The target is the bacterial tRNA threonylcarbamoyladenosine biosynthesis protein TsaE: MMFSVVTSAPEQTWRVGEMLGKRLGAGDTLCLYGDLGAGKTSFSYGVALGLEVKERYITSPTFTFVNEYEGRVPFYHIDLYRLKGAEELESIGFEEYPGSDGVTVIEWAERAEDALPEERLSVYLTYVNENSREIGFLGEGDRYRKLIEELKQELKKAAG

The starting binder is a nanobody: QVQLVESGGGLVQAGGSLRLSCAASGFIFGGVVMHWYRQAPGKEREWVAAILRRHKPKHYADSVKGRFTISRDNAKNTVYLQMNSLKPEDTAVYYCNVEYIDFDVEEIQYWGQGTQVTVSS

Predicted complex (target, then binder):
Amino acid sequence: MMFSVVTSAPEQTWRVGEMLGKRLGAGDTLCLYGDLGAGKTSFSYGVALGLEVKERYITSPTFTFVNEYEGRVPFYHIDLYRLKGAEELESIGFEEYPGSDGVTVIEWAERAEDALPEERLSVYLTYVNENSREIGFLGEGDRYRKLIEELKQELKKAAG
Amino acid sequence: QVQLVESGGGLVQAGGSLRLSCAASGFIFGGVVMHWYRQAPGKEREWVAAILRRHKPKHYADSVKGRFTISRDNAKNTVYLQMNSLKPEDTAVYYCNVEYIDFDVEEIQYWGQGTQVTVSS
């Protein structure tokens, strides 16, 4: 299942992330795709809000690869922008995060495509202009198909 | 105003192939999902395939996996559905659709007029 949301303000982009984050739980994996400036970090911030992450500020761990936070469940924020290959992926213990005790959000997930779980939620962000983004959702597996159907219905109510 | 125009339908024998085109005009967000749907006489409209125009993922209904391929030509604002190994049960009017939620307003949908595909046994 796939659907799209169009946002017209930066706040709306992380609000969509927040709505999604409120529906996430232990073991859930999100894979974020999009160019630099497409809104992946803003979306991730929204997810953290929905998970009730205690920290006020969330930054993409571009140099450290992984930041860990505590919310309703652990929140694992991963940024693979600088990933060089499979050996580096193993050295950071990537395999420990998807399907674990927390929610894993992976920016630049295409850098580790062969290591991603078969069942996952994929989020595709496209830059439109300073204020606007296009956000595509693809749910793979029954859990994620149901999750994005529920998100779609919630967004339709909020749009009214 | 956004308009979607399907073409490429026709009559074909079972086992044959057709390629459908959906030409878009007007403003369409490039990163939103585009769909193909079909409706056989007396049946409910069913989803067939989807593509994100600016991203890689494509998705197919189980009934068409391995036989149909969705693709795009962004320079022409056109989405294609290559239909191979056609079966009589593929007989339907095929519709192109753009669907997204505008956060401030409402669910937005654009539909083409449809193109008839008839597969004879």

The site centres on the target's N-terminal strand, Met2 to Thr7. The binder's CDR3 pairs with it backbone to backbone and reaches the helices carrying target Gln12 and Leu155. CDR1 meets the same strand and target Glu134, while CDR2 covers target Met2 and Tyr124. Numbering is sequential along each chain and follows no antibody scheme. All structures and binding changes here are a model's predictions, not measurements.

## Round 1: Gly31 and Ile101

We mutate binder glycine 31 to arginine and isoleucine 101 to glutamine. The Gly31 backbone hydrogen-bonds to target Glu134, and Ile101 sits among target Phe3, Val5, Lys152, Leu155 and Lys156. Following these mutations, the binder is predicted to bind far more weakly.

The model cannot place it reliably. A polar amide probably suits that greasy pocket poorly, though the arginine could also crowd CDR1.

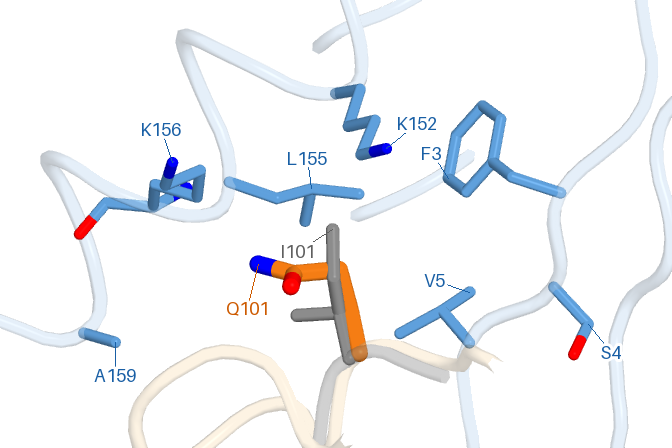
Isoleucine 101 to glutamine near target Phe3 and Leu155, with the old side chain gray, the new one orange and target residues blue. Only one of the repeated predictions is pictured each time, with dashes for its possible hydrogen bonds; the text goes by what most predictions agree on, which may be fewer bonds.

## Round 2: Val33

Next is valine 33 to arginine, in CDR1. The valine rests against target Met2 and Phe3, its backbone bonded to Ser4. The modelled complex is far less tight than the running best.

No dependable pose emerges. A long, charged side chain likely cannot fit this close, apolar contact.

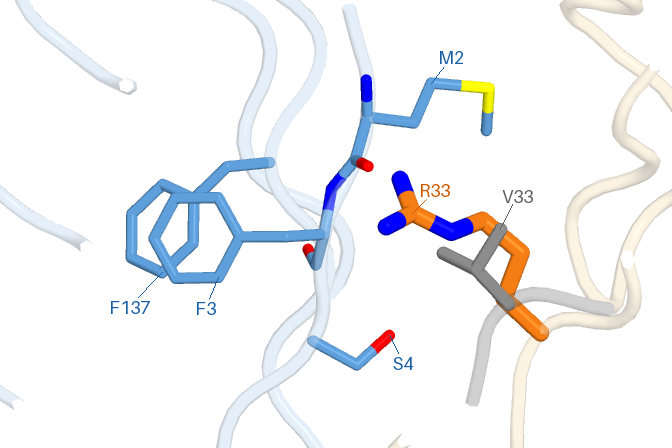
Valine 33 to arginine, laid onto the earlier design's pose, beside target Met2, Phe3 and Ser4.

## Round 3: His55 and Phe103

This round takes histidine 55 to phenylalanine and phenylalanine 103 to valine. His55 touches target Tyr124 and hydrogen-bonds to Thr126; Phe103 spans target Thr7, Gln12, Arg15, Val16 and Leu155. Carrying both, the binder is predicted to be stronger and becomes the running best.

Phe55 lies against target Tyr33, Gly34 and Tyr124. Val103 keeps target Thr7, Gln12 and the backbone bond to Val6, adding another to Gly160. Either better aromatic packing or less bulk in CDR3 could explain the gain.

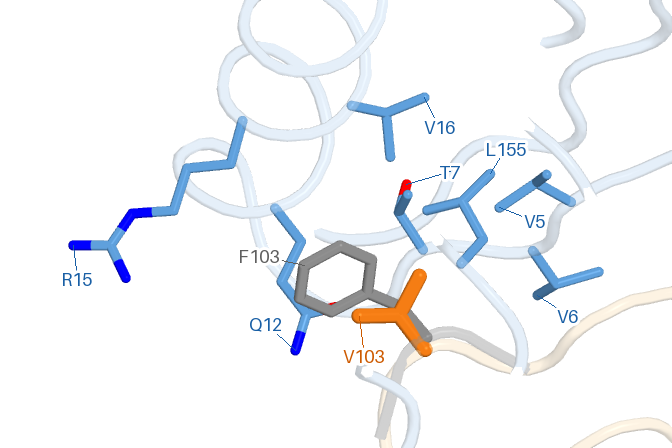
Phenylalanine 103 to valine beside target Val6, Thr7 and Gln12.

## Round 4: Arg54 and Pro57

In CDR2 we change arginine 54 to methionine and proline 57 to leucine. Arg54 forms a salt bridge with target Asp35 and touches Thr126; Pro57 meets target Tyr124. Following these mutations, predicted binding is about as strong as before, and neither is kept.

Met54 retains only the Thr126 contact, while Leu57 adds target Met2 and Leu138. The extra apolar contact may offset the lost salt bridge.

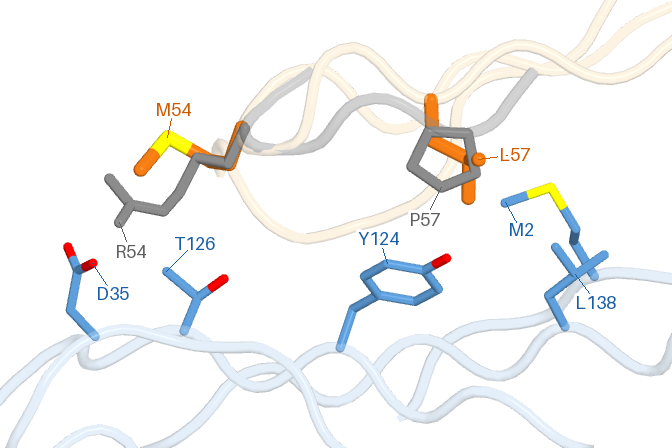
Proline 57 to leucine and arginine 54 to methionine, with target Met2, Asp35, Tyr124 and Thr126.

## Round 5: Asp104

Mutating aspartate 104 to glycine removes a CDR3 side chain that hydrogen-bonds to target Gln12. The computed complex is tighter than the running best, so the glycine stays.

Gly104 only grazes target Ala159, but binder Ile101 and Val103 both gain contact with target Val5, and the Val103 backbone now bonds to Gln12. Glycine's flexibility probably lets its neighbours settle.

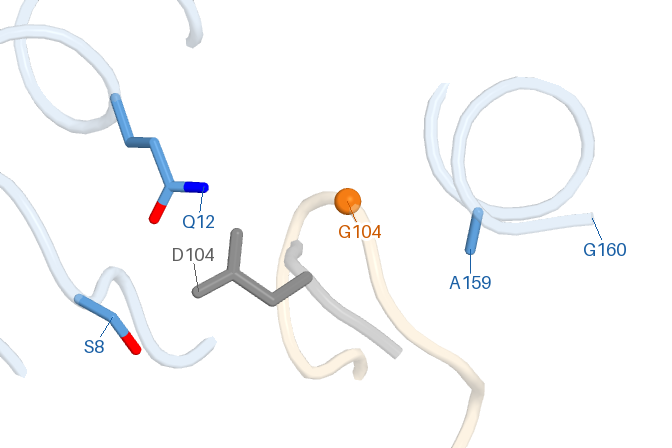
Aspartate 104 to glycine near target Ser8, Gln12 and Ala159.

## Round 6: Leu52 and Phe55

We change leucine 52 to arginine and phenylalanine 55 to isoleucine. Leu52 bridges target Met2 and Tyr124, and Phe55 covers target Tyr33, Gly34 and Tyr124. With this pair, the binder is expected to be far weaker than the running best.

Its placement becomes uncertain. Burying a charge, losing the aromatic ring, or both may undo CDR2's hold.

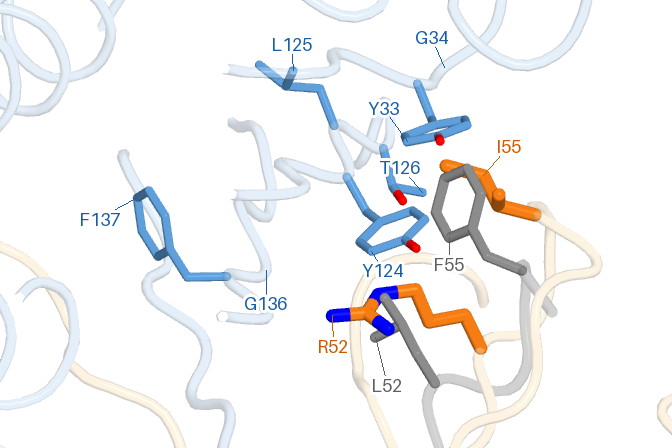
Leucine 52 to arginine and phenylalanine 55 to isoleucine, with target Tyr33, Gly34 and Tyr124.

## Round 7: Val33 and Phe55

Now come valine 33 to threonine, against target Met2 and Phe3, and phenylalanine 55 to glutamine, against target Tyr33, Gly34 and Tyr124. After these mutations, modelled binding is far weaker.

There is no trustworthy pose to inspect. Threonine nearly matches valine's shape, but both replacements bring polar groups to largely apolar surfaces, where shedding water is probably costly.

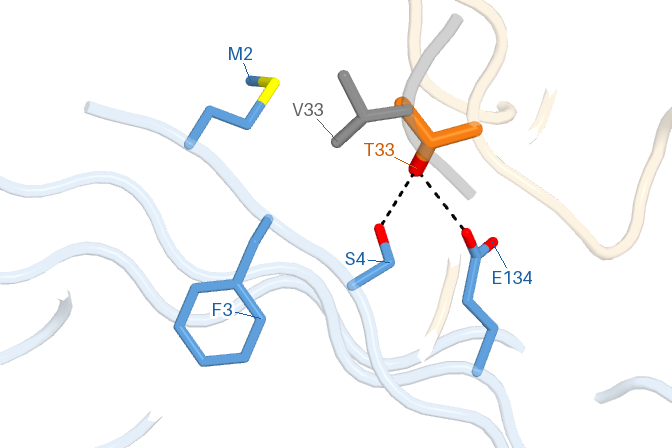
Valine 33 to threonine beside target Met2, Phe3 and Ser4.

## Round 8: Pro57 and Glu106

We mutate proline 57 to valine and glutamate 106 to glycine. Pro57 by now touches target Met2 and Tyr124, while Glu106 merely brushes target Ala159. The predicted complex is tighter than the running best, and both mutations carry forward.

Val57 keeps the same partners, and Gly106 stays peripheral. Binder Phe29 gains contact with target Glu134 and Val103 regains its bond to target Gly160, lost in round 5, but CDR3 gives up contacts with target Val5 and Thr7. These exchanges do not clearly explain the gain.

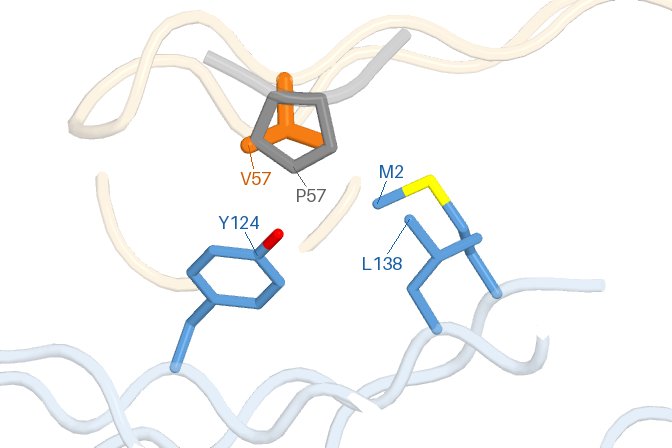
Proline 57 to valine among target Met2, Tyr124 and Leu138.

## Round 9: Ile101 and Ile108

In CDR3 we take isoleucine 101 to leucine and isoleucine 108 to tyrosine. Ile101 contacts target Phe3, Lys152, Leu155 and Lys156; Ile108 has no lasting target contact. Carrying these, the binder is predicted to be weaker than the running best.

Leu101 keeps the backbone pairing and gains target Val5 but loses Phe3 and Lys152, so the altered branching may fit less well here. Tyr108 stays off the target, though it could act indirectly.

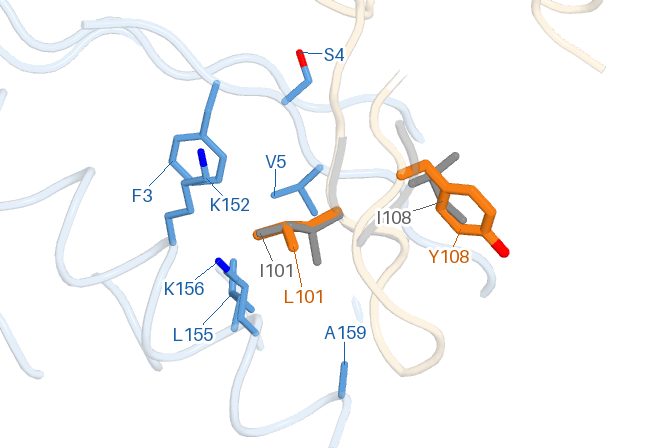
Isoleucine 101 to leucine and isoleucine 108 to tyrosine, with target Phe3, Lys152 and Leu155.

## Round 10: Leu52 and Val103

Next are leucine 52 to asparagine and valine 103 to glycine. The leucine lies on target Met2 and Tyr124, the valine against target Gln12. Following these mutations, the binder is expected to bind far more weakly.

Asn52 hardly reaches either partner. Gly103 makes backbone bonds to target Val6 and Gln12 but loses Gly160. Removing apolar contact from two loops at once is the likely cost.

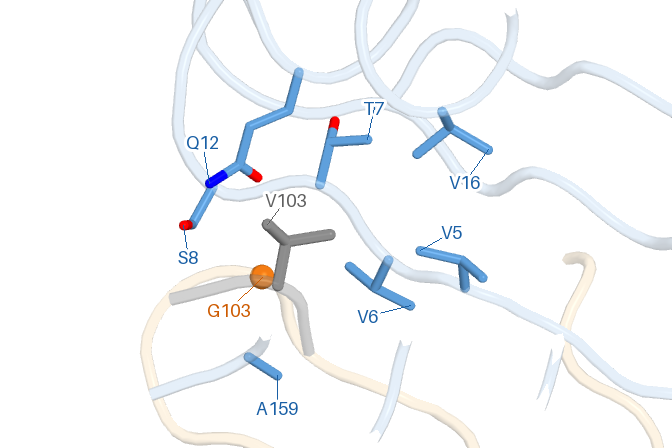
Valine 103 to glycine near target Val6, Thr7 and Gln12.

## Round 11: Met34 and Ile101

Here methionine 34 to tyrosine accompanies isoleucine 101 to leucine. Met34 makes no consistent target contact, and Ile101 occupies its pocket between strand and helix. The modelled complex is less tight than the running best.

Leu101 again loses target Phe3 and Lys152, and binder Leu52 and His59 lose target Met2. Tyr34 remains outside the interface, but its bulk might shift the loops from within.

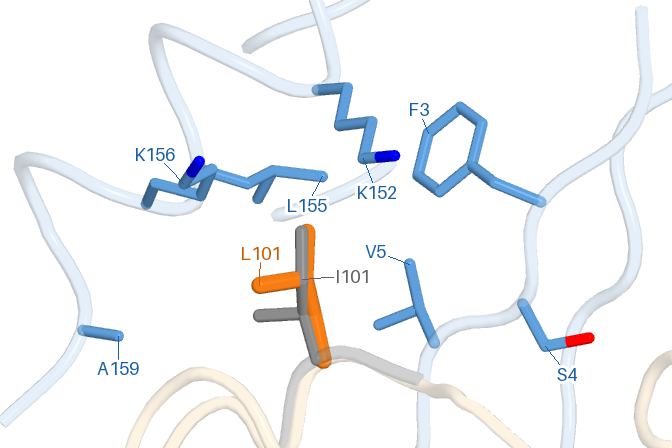
Isoleucine 101 to leucine among target Phe3, Lys152, Leu155 and Lys156.

## Round 12: Val32 and Tyr100

We mutate valine 32 to threonine and tyrosine 100 to glycine. Val32 touches target Ser4 and Glu134, and Tyr100 lies over target Ser4 and Val6. With both, the binder is predicted to be far weaker than the running best.

Thr32 offers just a backbone bond to Glu134, Gly100 scarcely meets Ser4, and binder Val33 loses its bond to Ser4. The original side chains probably help seat the binder on the strand.

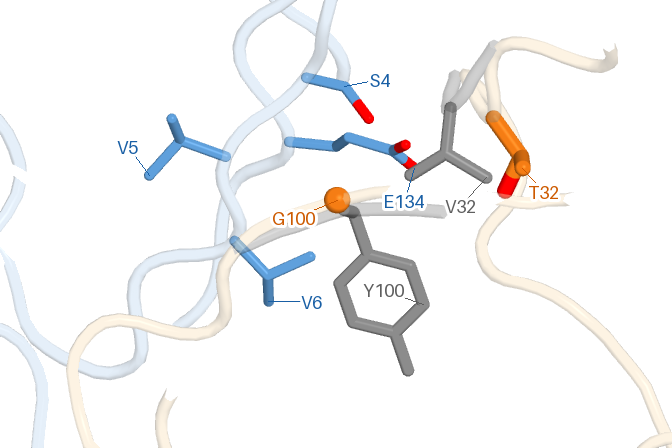
Valine 32 to threonine and tyrosine 100 to glycine, with target Ser4, Val6 and Glu134.

## Round 13: Val32 and Leu52

Valine 32 to threonine returns, by target Ser4 and Glu134, with leucine 52 to phenylalanine, over target Met2 and Tyr124. After these mutations, computed binding is weaker.

Phe52 adds target Gly136 and Phe137, yet Thr32 makes only glancing contacts and binder Val33 loses Met2 and its bond to Ser4. That bond disappears in both Thr32 variants, which casts suspicion on the threonine without isolating it.

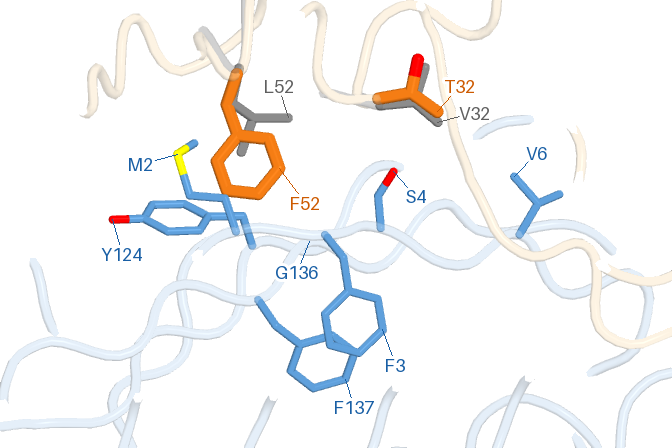
Leucine 52 to phenylalanine and valine 32 to threonine, with target Met2, Ser4, Tyr124 and Phe137.

## Round 14: Ile101 and Gly104

We change isoleucine 101 to phenylalanine, in the pocket by target Phe3 and Leu155, and glycine 104 to proline, where the loop skims target Gln12 and Gly160. The predicted complex is less tight than the running best.

Phe101 trades target Lys152 for Ala159, Pro104 only brushes Gln12, and binder Val103 loses its Gly160 bond. The ring may be too large, or the proline too rigid.

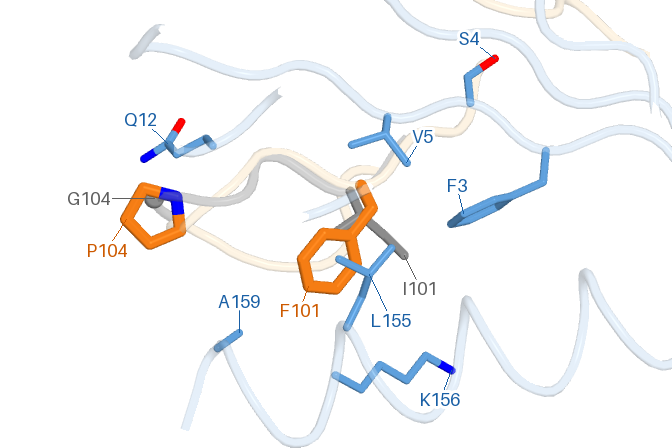
Isoleucine 101 to phenylalanine and glycine 104 to proline, with target Phe3, Gln12, Leu155 and Ala159.

## Round 15: Ile101 and Asp102

Isoleucine 101 to leucine, in the same pocket, now comes with aspartate 102 to valine. Asp102 lightly touches target Val6 and Ala159. Carrying these, the binder is predicted to be little different from the running best, and neither is kept.

Val102 only grazes Val6, while Leu101 this time retains target Phe3 and Lys152 and adds Val5. Leucine therefore seems tolerable in some settings: either Val102 compensates, or the partner mutations contributed to the earlier losses.

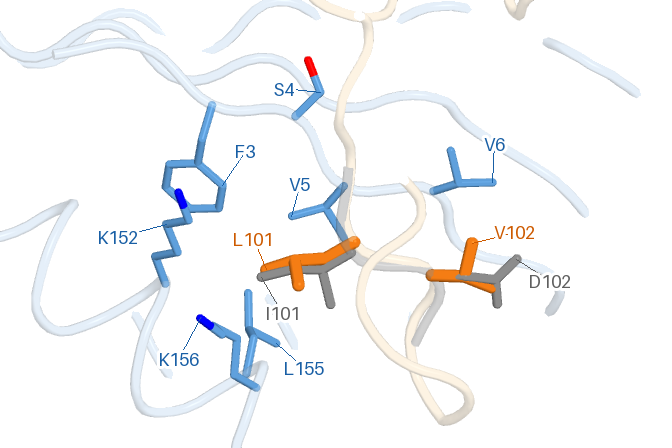
Isoleucine 101 to leucine and aspartate 102 to valine, with target Phe3, Val5, Val6 and Lys152.

## The best design and its interface

The best design comes from round 8 and is predicted to bind far more strongly than the start. It carries histidine 55 to phenylalanine, proline 57 to valine, phenylalanine 103 to valine, aspartate 104 to glycine and glutamate 106 to glycine.

Its sequence is: QVQLVESGGGLVQAGGSLRLSCAASGFIFGGVVMHWYRQAPGKEREWVAAILRRFKVKHYADSVKGRFTISRDNAKNTVYLQMNSLKPEDTAVYYCNVEYIDVGVGEIQYWGQGTQVTVSS

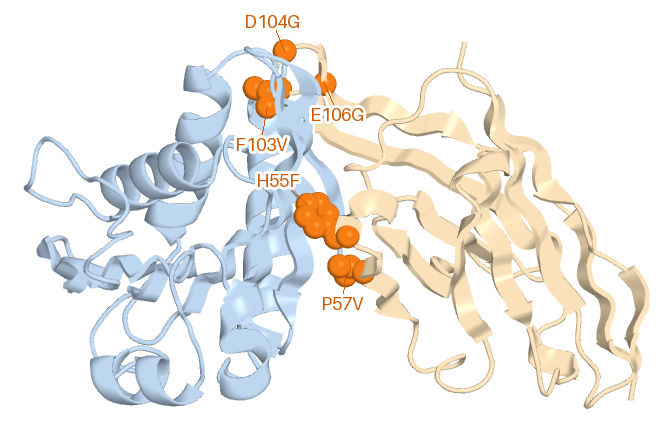
The final complex, with the target pale blue, the binder pale orange and side chains that differ from the start as orange spheres.

The predictions favor backbone hydrogen bonds from binder positions 33, 101 and 103 to target Ser4 and Val6, surrounded by well-fitted apolar side chains. Along that strand they favor valines at 32 and 33, tyrosine at 100, and a medium aliphatic residue at 101 that reaches both target Phe3 and Lys152. Over the target surface around Met2 and Tyr124, they favor leucine at 52, phenylalanine at 55 and valine at 57. CDR3 does best with a compact valine at 103 and glycines at 104 and 106.

Only positions 33 and 104 are tested alone, so the other preferences rest on paired mutations. With that caution, the predictions argue against charged or polar replacements at 32, 33, 52, 55 and 101, against stripping 100 or 103 to glycine, and against enlarging 52 or 101 to an aromatic ring.